Client: The target is UPF0225 protein EDD28_1540: MPDRPADERRPVDAHRPAADGQAKAKADPCPCRSRRPFDECCGPVLAGAATPPTAEALMRSRFTAYARGDVDHVLRTWHPRTRPADLVLDDDLAWVALQIVSATDGGPDGPVGTVHFRASYRSPTGRGVLEETSRFERVDGEWRYVDGDVR

The starting minibinder is: MIDLEELSDEELIRVAEEFAENPERYAEDPKEAATLKTRILRELKRRGLKKSFYEKYPEKYAWLFR

Consultant: Every structure and binding outcome here is a prediction, and nothing has been measured.

Client: What does the first step, Lys31→Gln in the binder, do?

Consultant: It is predicted to be harmless, and the starting design remains the reference, the best so far. Lys31, in helix 2, rests against target Thr82 and Arg83. Glutamine keeps both, reaches target Arg81 and hydrogen-bonds to the Arg83 backbone, while binder Tyr54 loses touch with target Thr125.

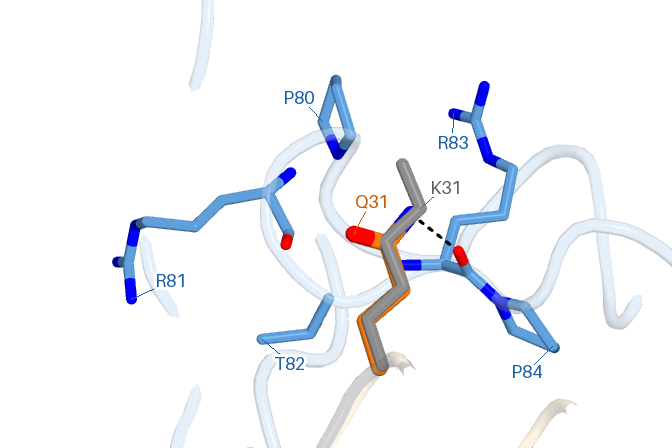
Lys31→Gln beside target Arg81, Thr82 and Arg83, with the old side chain gray, the new one orange and target residues blue. These views use one predicted model apiece and draw its polar contacts as dashes; a bond that most other predictions lack is treated as absent in the text.

Client: What about Thr38→Asn?

Consultant: Predicted binding is about the same, so threonine stays. From helix 2, it hydrogen-bonds to the backbone of target Asp86 and lies against Asp86, Leu87 and Val88. The asparagine variant cannot be placed reliably, so whether it does likewise is unknown.

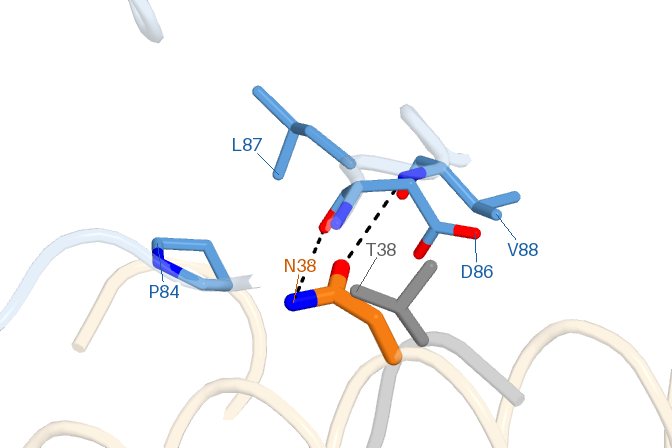
Thr38→Asn with target Asp86, Leu87 and Val88.

Client: And Tyr54→Lys?

Consultant: This mutation is expected to reduce affinity. Tyr54, in binder helix 3, leans on target Pro124 and Thr125. A flexible, charged side chain may suit that uncharged loop poorly, though the lysine's position is uncertain.

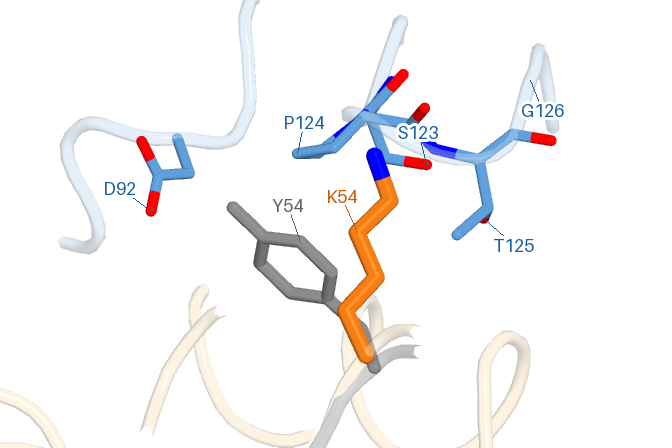
Tyr54→Lys, overlaid on the reference pose, near target Pro124 and Thr125.

Client: How does Arg42→Gln fare?

Consultant: The predicted effect is neutral, and the reference stands. This helix 2 position trades a salt bridge with target Asp86 for contact with target Val88, which suggests the bridge is replaceable.

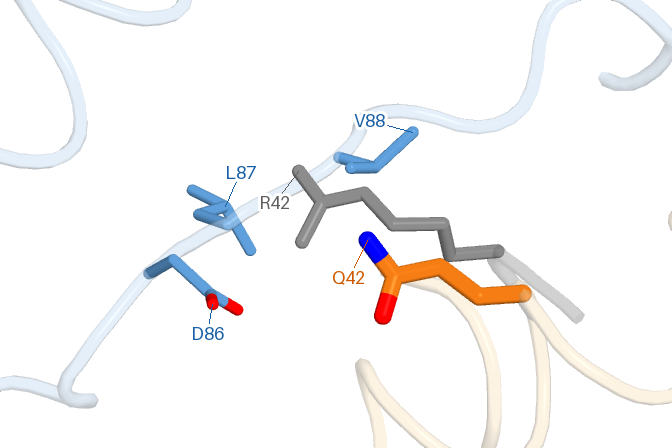
Arg42→Gln near target Asp86 and Val88.

Client: What happens with Lys31→Met?

Consultant: It is predicted to diminish binding. Lysine's contacts with target Thr82 and Arg83 give way to no dependable arrangement. Since uncharged glutamine is tolerated, the loss of a polar tip is a likelier cause than the loss of charge.

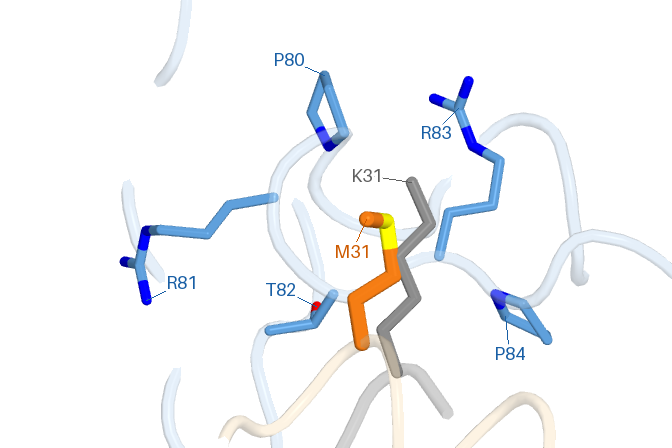
Lys31→Met beside target Thr82 and Arg83.

Client: What about Lys31→Tyr/Thr38→Tyr/Lys50→His?

Consultant: That variant is expected to be a weaker binder. In the reference, binder Lys31 and Thr38 meet the target loop around Thr82 and Asp86, while Lys50, in binder helix 3, forms salt bridges with target Asp90, Asp91 and Asp92. The replacements have no trustworthy placement. Bulky rings may crowd the loop, and histidine is mostly uncharged, but the effects cannot be separated.

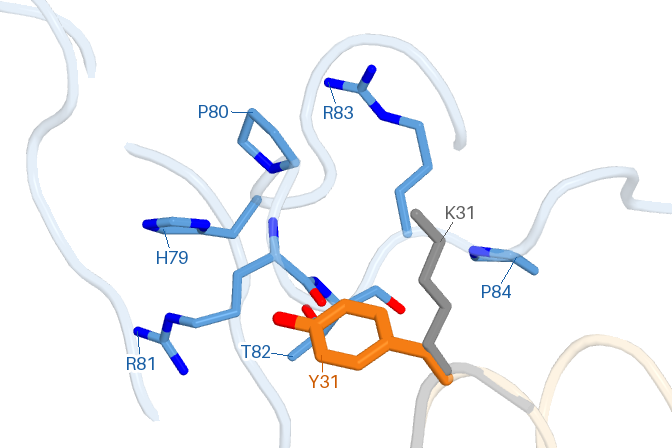
Lys31→Tyr, overlaid on the reference pose, near target Thr82 and Arg83.

Client: And Pro58→Leu?

Consultant: No real change in affinity is expected, so it is not adopted. Pro58, in binder helix 4, has no lasting contact with the target, and the leucine variant's geometry is too uncertain to show a new one.

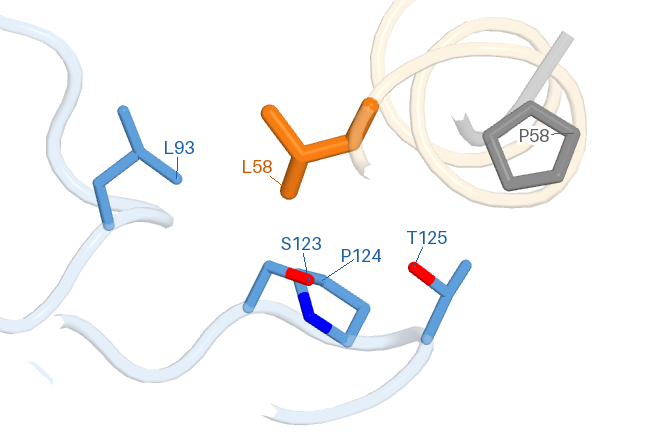
Pro58→Leu, overlaid on the reference pose, near target Leu93 and Pro124.

Client: What comes of Thr38→Val/Arg42→Glu/Lys50→His?

Consultant: The predicted effect is negative. Valine lacks the hydroxyl that threonine offers the backbone of target Asp86, glutamate puts a like charge where arginine pairs with that aspartate, and histidine may give up lysine's salt bridges to target Asp90, Asp91 and Asp92. Any of these could contribute, as the bound arrangement is unresolved.

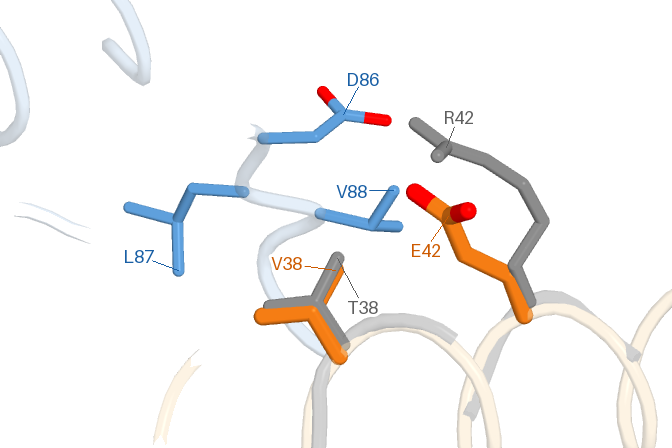
Thr38→Val/Arg42→Glu with target Asp86, Leu87 and Val88.

Client: What does Tyr54→Gly do?

Consultant: It is predicted to be harmless, leaving the reference unchanged. Tyrosine covers target Pro124 and Thr125, whereas glycine only grazes Thr125. Binder Lys50, Glu55 and Tyr61 pick up contacts with target Asp90, Thr125 and Pro124, respectively, and may compensate. Losing the ring therefore seems insufficient to explain the earlier lysine result.

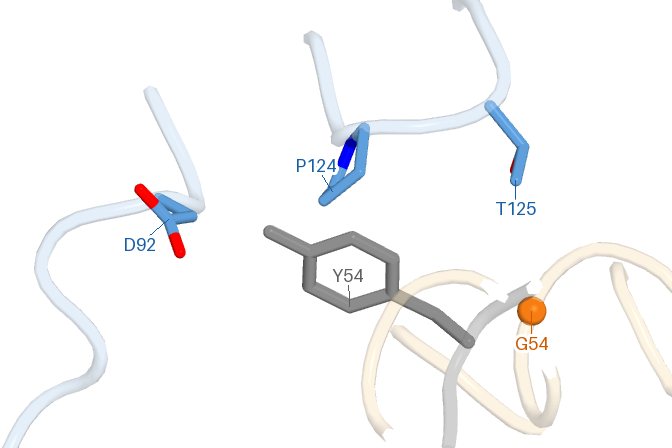
Tyr54→Gly near target Pro124 and Thr125.

Client: How about Pro30→Ser?

Consultant: This is predicted to boost binding greatly, and it becomes the reference. Pro30, in binder helix 2, has no stable target contact, but serine sits against target Asp147 and hydrogen-bonds to it. Binder Ala34 also gains contact with target Trp78, though binder Lys45 loses its salt bridge to target Asp91. The gain plausibly comes from giving the aspartate a hydrogen-bond donor, which proline lacks.

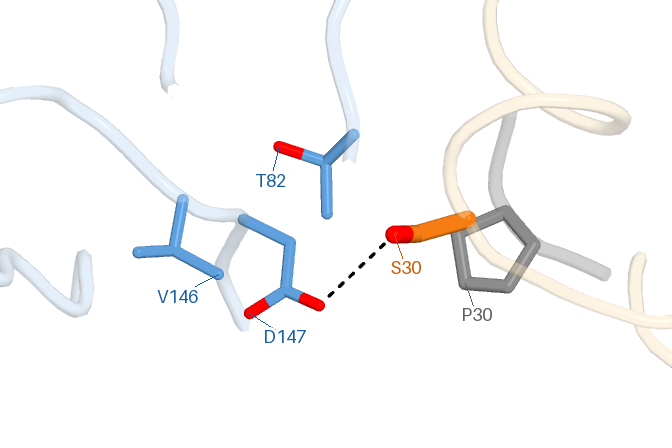
Pro30→Ser with target Thr82, Val146 and Asp147.

Client: With Ser30 in the binder, what does Lys31→Gln do?

Consultant: Its predicted effect is again neutral, and lysine stays. Lysine now touches only target Thr82; glutamine adds contact with target Arg83 and a hydrogen bond to its backbone. An extra bond at a polar surface may merely replace one with water.

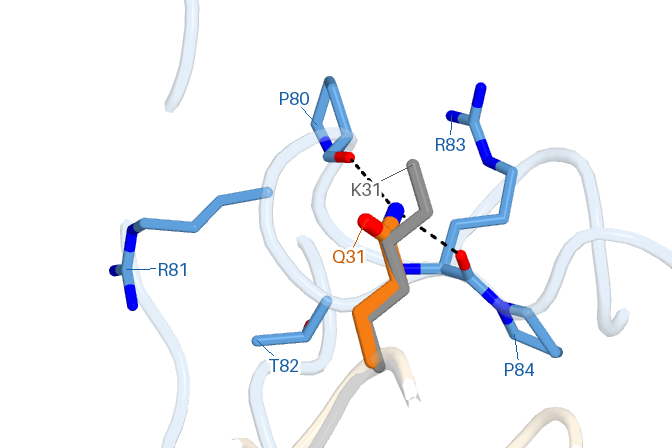
Lys31→Gln next to target Thr82 and Arg83.

Client: And Ala62→Trp?

Consultant: Expected affinity is about level, so alanine remains. From helix 4, it touches target Trp95 and Tyr121. Tryptophan spreads across target Asp92, Leu93, Tyr121, Ser123 and Pro124 and hydrogen-bonds to Ser123 and Thr125, and binder Lys45 regains its bridge to target Asp91. However, binder Tyr54 leaves target Pro124, and binder Tyr61 loses its contact and hydrogen bond with target Asp90. Gains and losses appear to cancel.

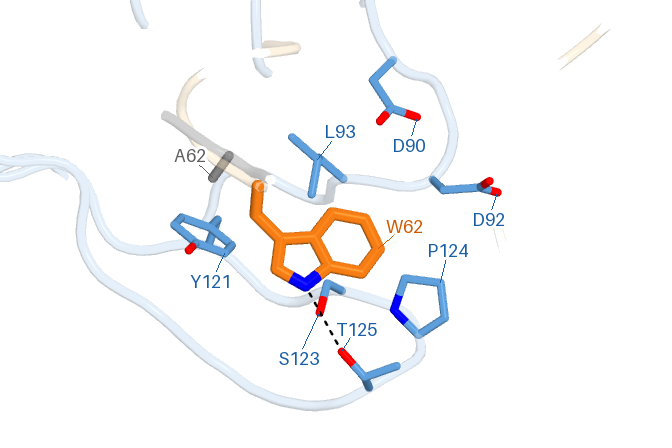
Ala62→Trp among target Leu93, Tyr121, Ser123 and Pro124.

Client: What about Lys31→Asn/Thr35→Leu/Lys50→Asn?

Consultant: It is expected to be a far weaker binder. Leucine cannot supply the hydroxyl of binder Thr35, a helix 2 residue that hydrogen-bonds to the backbone of target Ala85. The asparagines shorten the reach toward target Thr82 and remove the charge facing target Asp90, Asp91 and Asp92. With no credible bound structure and simultaneous mutations, these remain possible causes only.

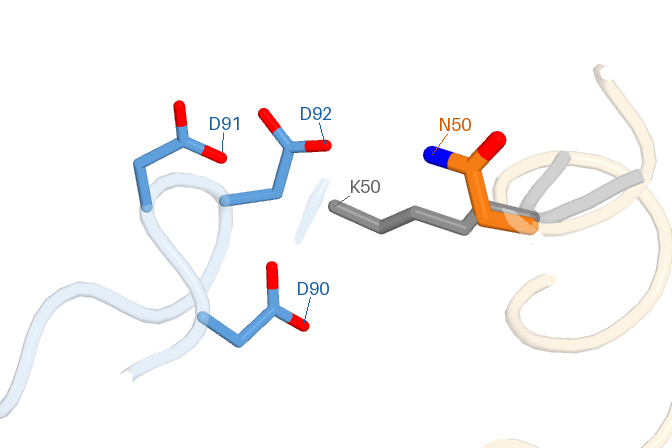
Lys50→Asn, overlaid on the reference pose, near target Asp90, Asp91 and Asp92.

Client: How does Tyr61→Ala turn out?

Consultant: It is expected to enhance affinity and joins Ser30 in the reference. Tyr61, in binder helix 4, hydrogen-bonds to target Asp90 and touches Asp90 and Leu93, while alanine makes no persistent contact. Binder Lys50 now settles against target Asp92, and binder Tyr54 against target Ser123. Removing the ring may let neighbors fit better, but the contacts do not fully explain the gain.

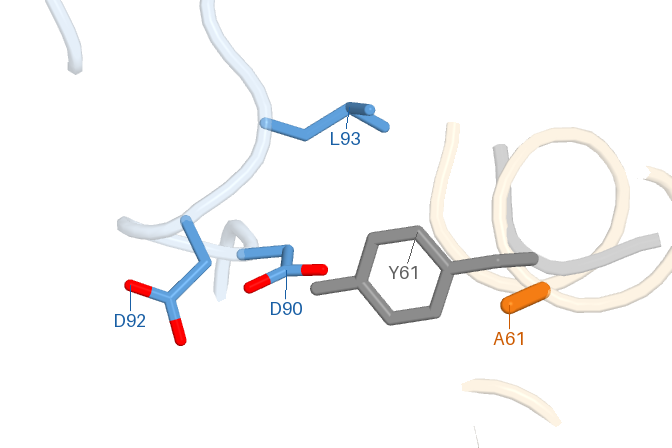
Tyr61→Ala near target Asp90, Asp92 and Leu93.

Client: What does Thr38→Arg do?

Consultant: It is predicted to be very harmful. Threonine fits against target Asp86, Leu87 and Val88 with a backbone hydrogen bond, whereas the arginine variant finds no convincing fit. Despite the nearby acid, arginine is probably too large for a site so close to the target backbone.

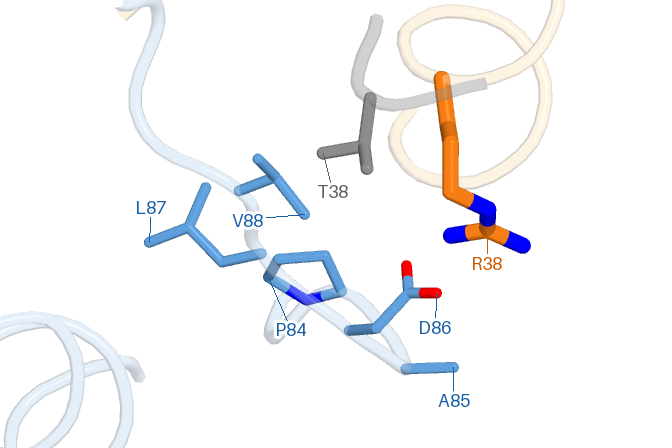
Thr38→Arg beside target Asp86, Leu87 and Val88.

Client: And Leu41→Met/Arg42→Glu/Ala62→Ile?

Consultant: Together they are expected to reduce affinity sharply. In the reference, Leu41 in binder helix 2 touches target Val88 and Asp90, binder Arg42 pairs with target Asp86, and binder Ala62 meets target Tyr121. The new contacts cannot be assigned. Glutamate could be repelled by the acidic loop, but no step tests it alone.

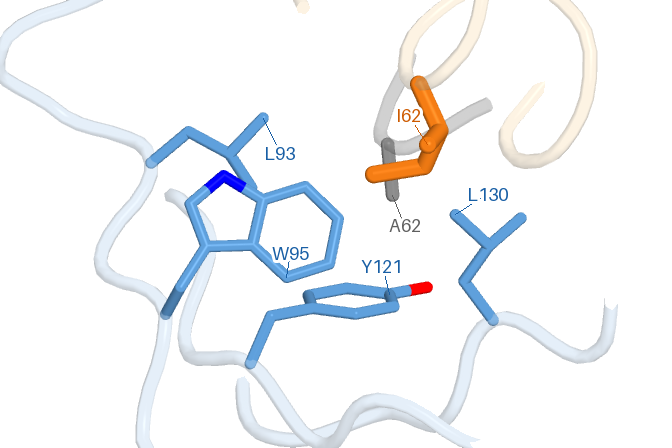
Ala62→Ile with target Leu93, Trp95, Tyr121 and Leu130.

Client: What about Thr38→Ser?

Consultant: Predicted binding holds steady, and the reference keeps threonine. Serine still touches target Leu87 and Val88, but leaves Asp86 and hydrogen-bonds to the Val88 backbone instead. A small hydroxyl side chain seems sufficient.

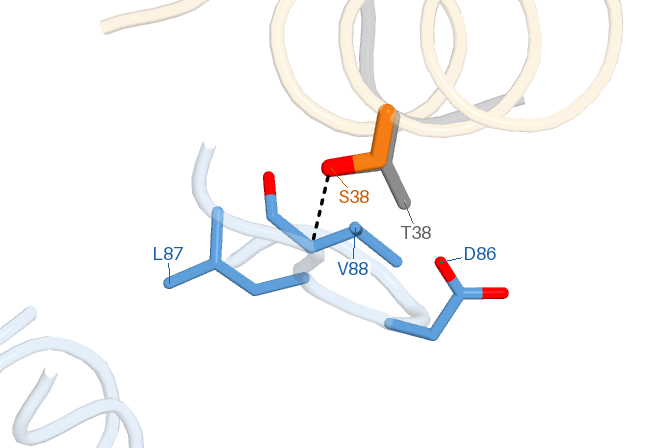
Thr38→Ser with target Asp86, Leu87 and Val88.

Client: How does Thr38→Ser/Lys50→Tyr/Arg66→Leu fare?

Consultant: The combination is predicted to be helpful and becomes the reference. Binder Ser38 hydrogen-bonds to the backbone of target Val88 as well as Asp86. Binder Tyr50 gives up lysine's salt bridges, but hydrogen-bonds to target Asp90 and lies against Asp90, Asp92 and Pro124. At the binder's tail, Arg66 touches target Trp95, Leu130 and Val150 and pairs with Glu132; leucine instead nestles among target Leu93, Trp95, Tyr121 and Leu130, a hydrophobic patch that should suit it.

Elsewhere, binder Arg39 gains a salt bridge to target Asp86, and binder Thr35 settles against target Ala85. Binder Tyr54 loses a hydrogen bond to target Asp90, and binder Ala62 leaves target Tyr121. Serine alone is neutral, so the gain probably involves the other mutations, but neither can be credited individually.

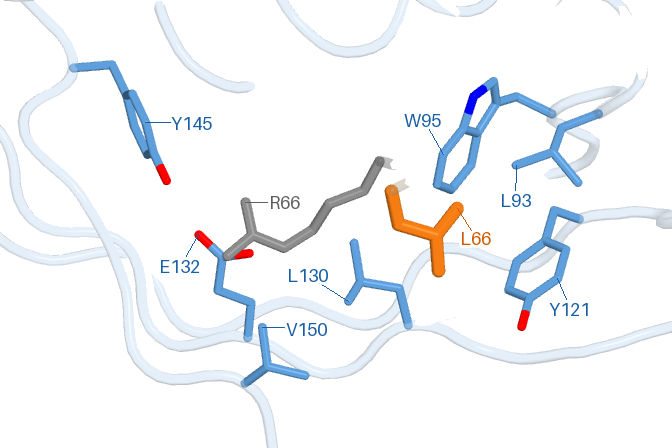
Arg66→Leu among target Leu93, Trp95, Tyr121 and Leu130.

Client: Which design is best overall?

Consultant: The one carrying Pro30→Ser/Thr38→Ser/Lys50→Tyr/Tyr61→Ala/Arg66→Leu. It is expected to be a far stronger binder than the start, and its interface is modelled with confidence. Its sequence is: MIDLEELSDEELIRVAEEFAENPERYAEDSKEAATLKSRILRELKRRGLYKSFYEKYPEKAAWLFL

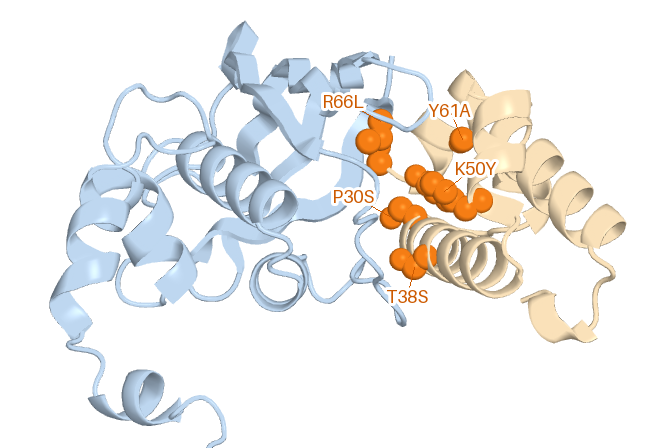
The final complex, with the target pale blue, the binder pale orange and side chains that differ from the start as orange spheres.

Client: What does this target want from a binder?

Consultant: The predictions favor small side chains where binder helix 2 runs close to the target: Ser30 as a donor for target Asp147, Ala34 against target Trp78 and Pro84, and hydroxyls at binder positions 35 and 38 for the target backbone at Ala85, Asp86 and Val88. Binder position 31 accepts lysine or glutamine, and binder Leu41 and Arg42 cover target Val88.

The target's acidic loop is met by positive or hydrogen-bonding groups, with binder Arg39 facing target Asp86, and binder Lys45 and Tyr50 facing target Asp90 to Asp92. Beyond it, the favored design puts binder Tyr54 against target Pro124, a small residue at binder position 61, and binder Leu66 in the hydrophobic patch around target Trp95.

In the binder, the predictions argue against arginine at 38, methionine at 31 and lysine at 54. Glutamate at 42, leucine at 35 and histidine or asparagine at 50 are also suspect, though they appear only alongside other mutations. Extra contacts alone are a poor guide, since a large side chain can cost its neighbors theirs.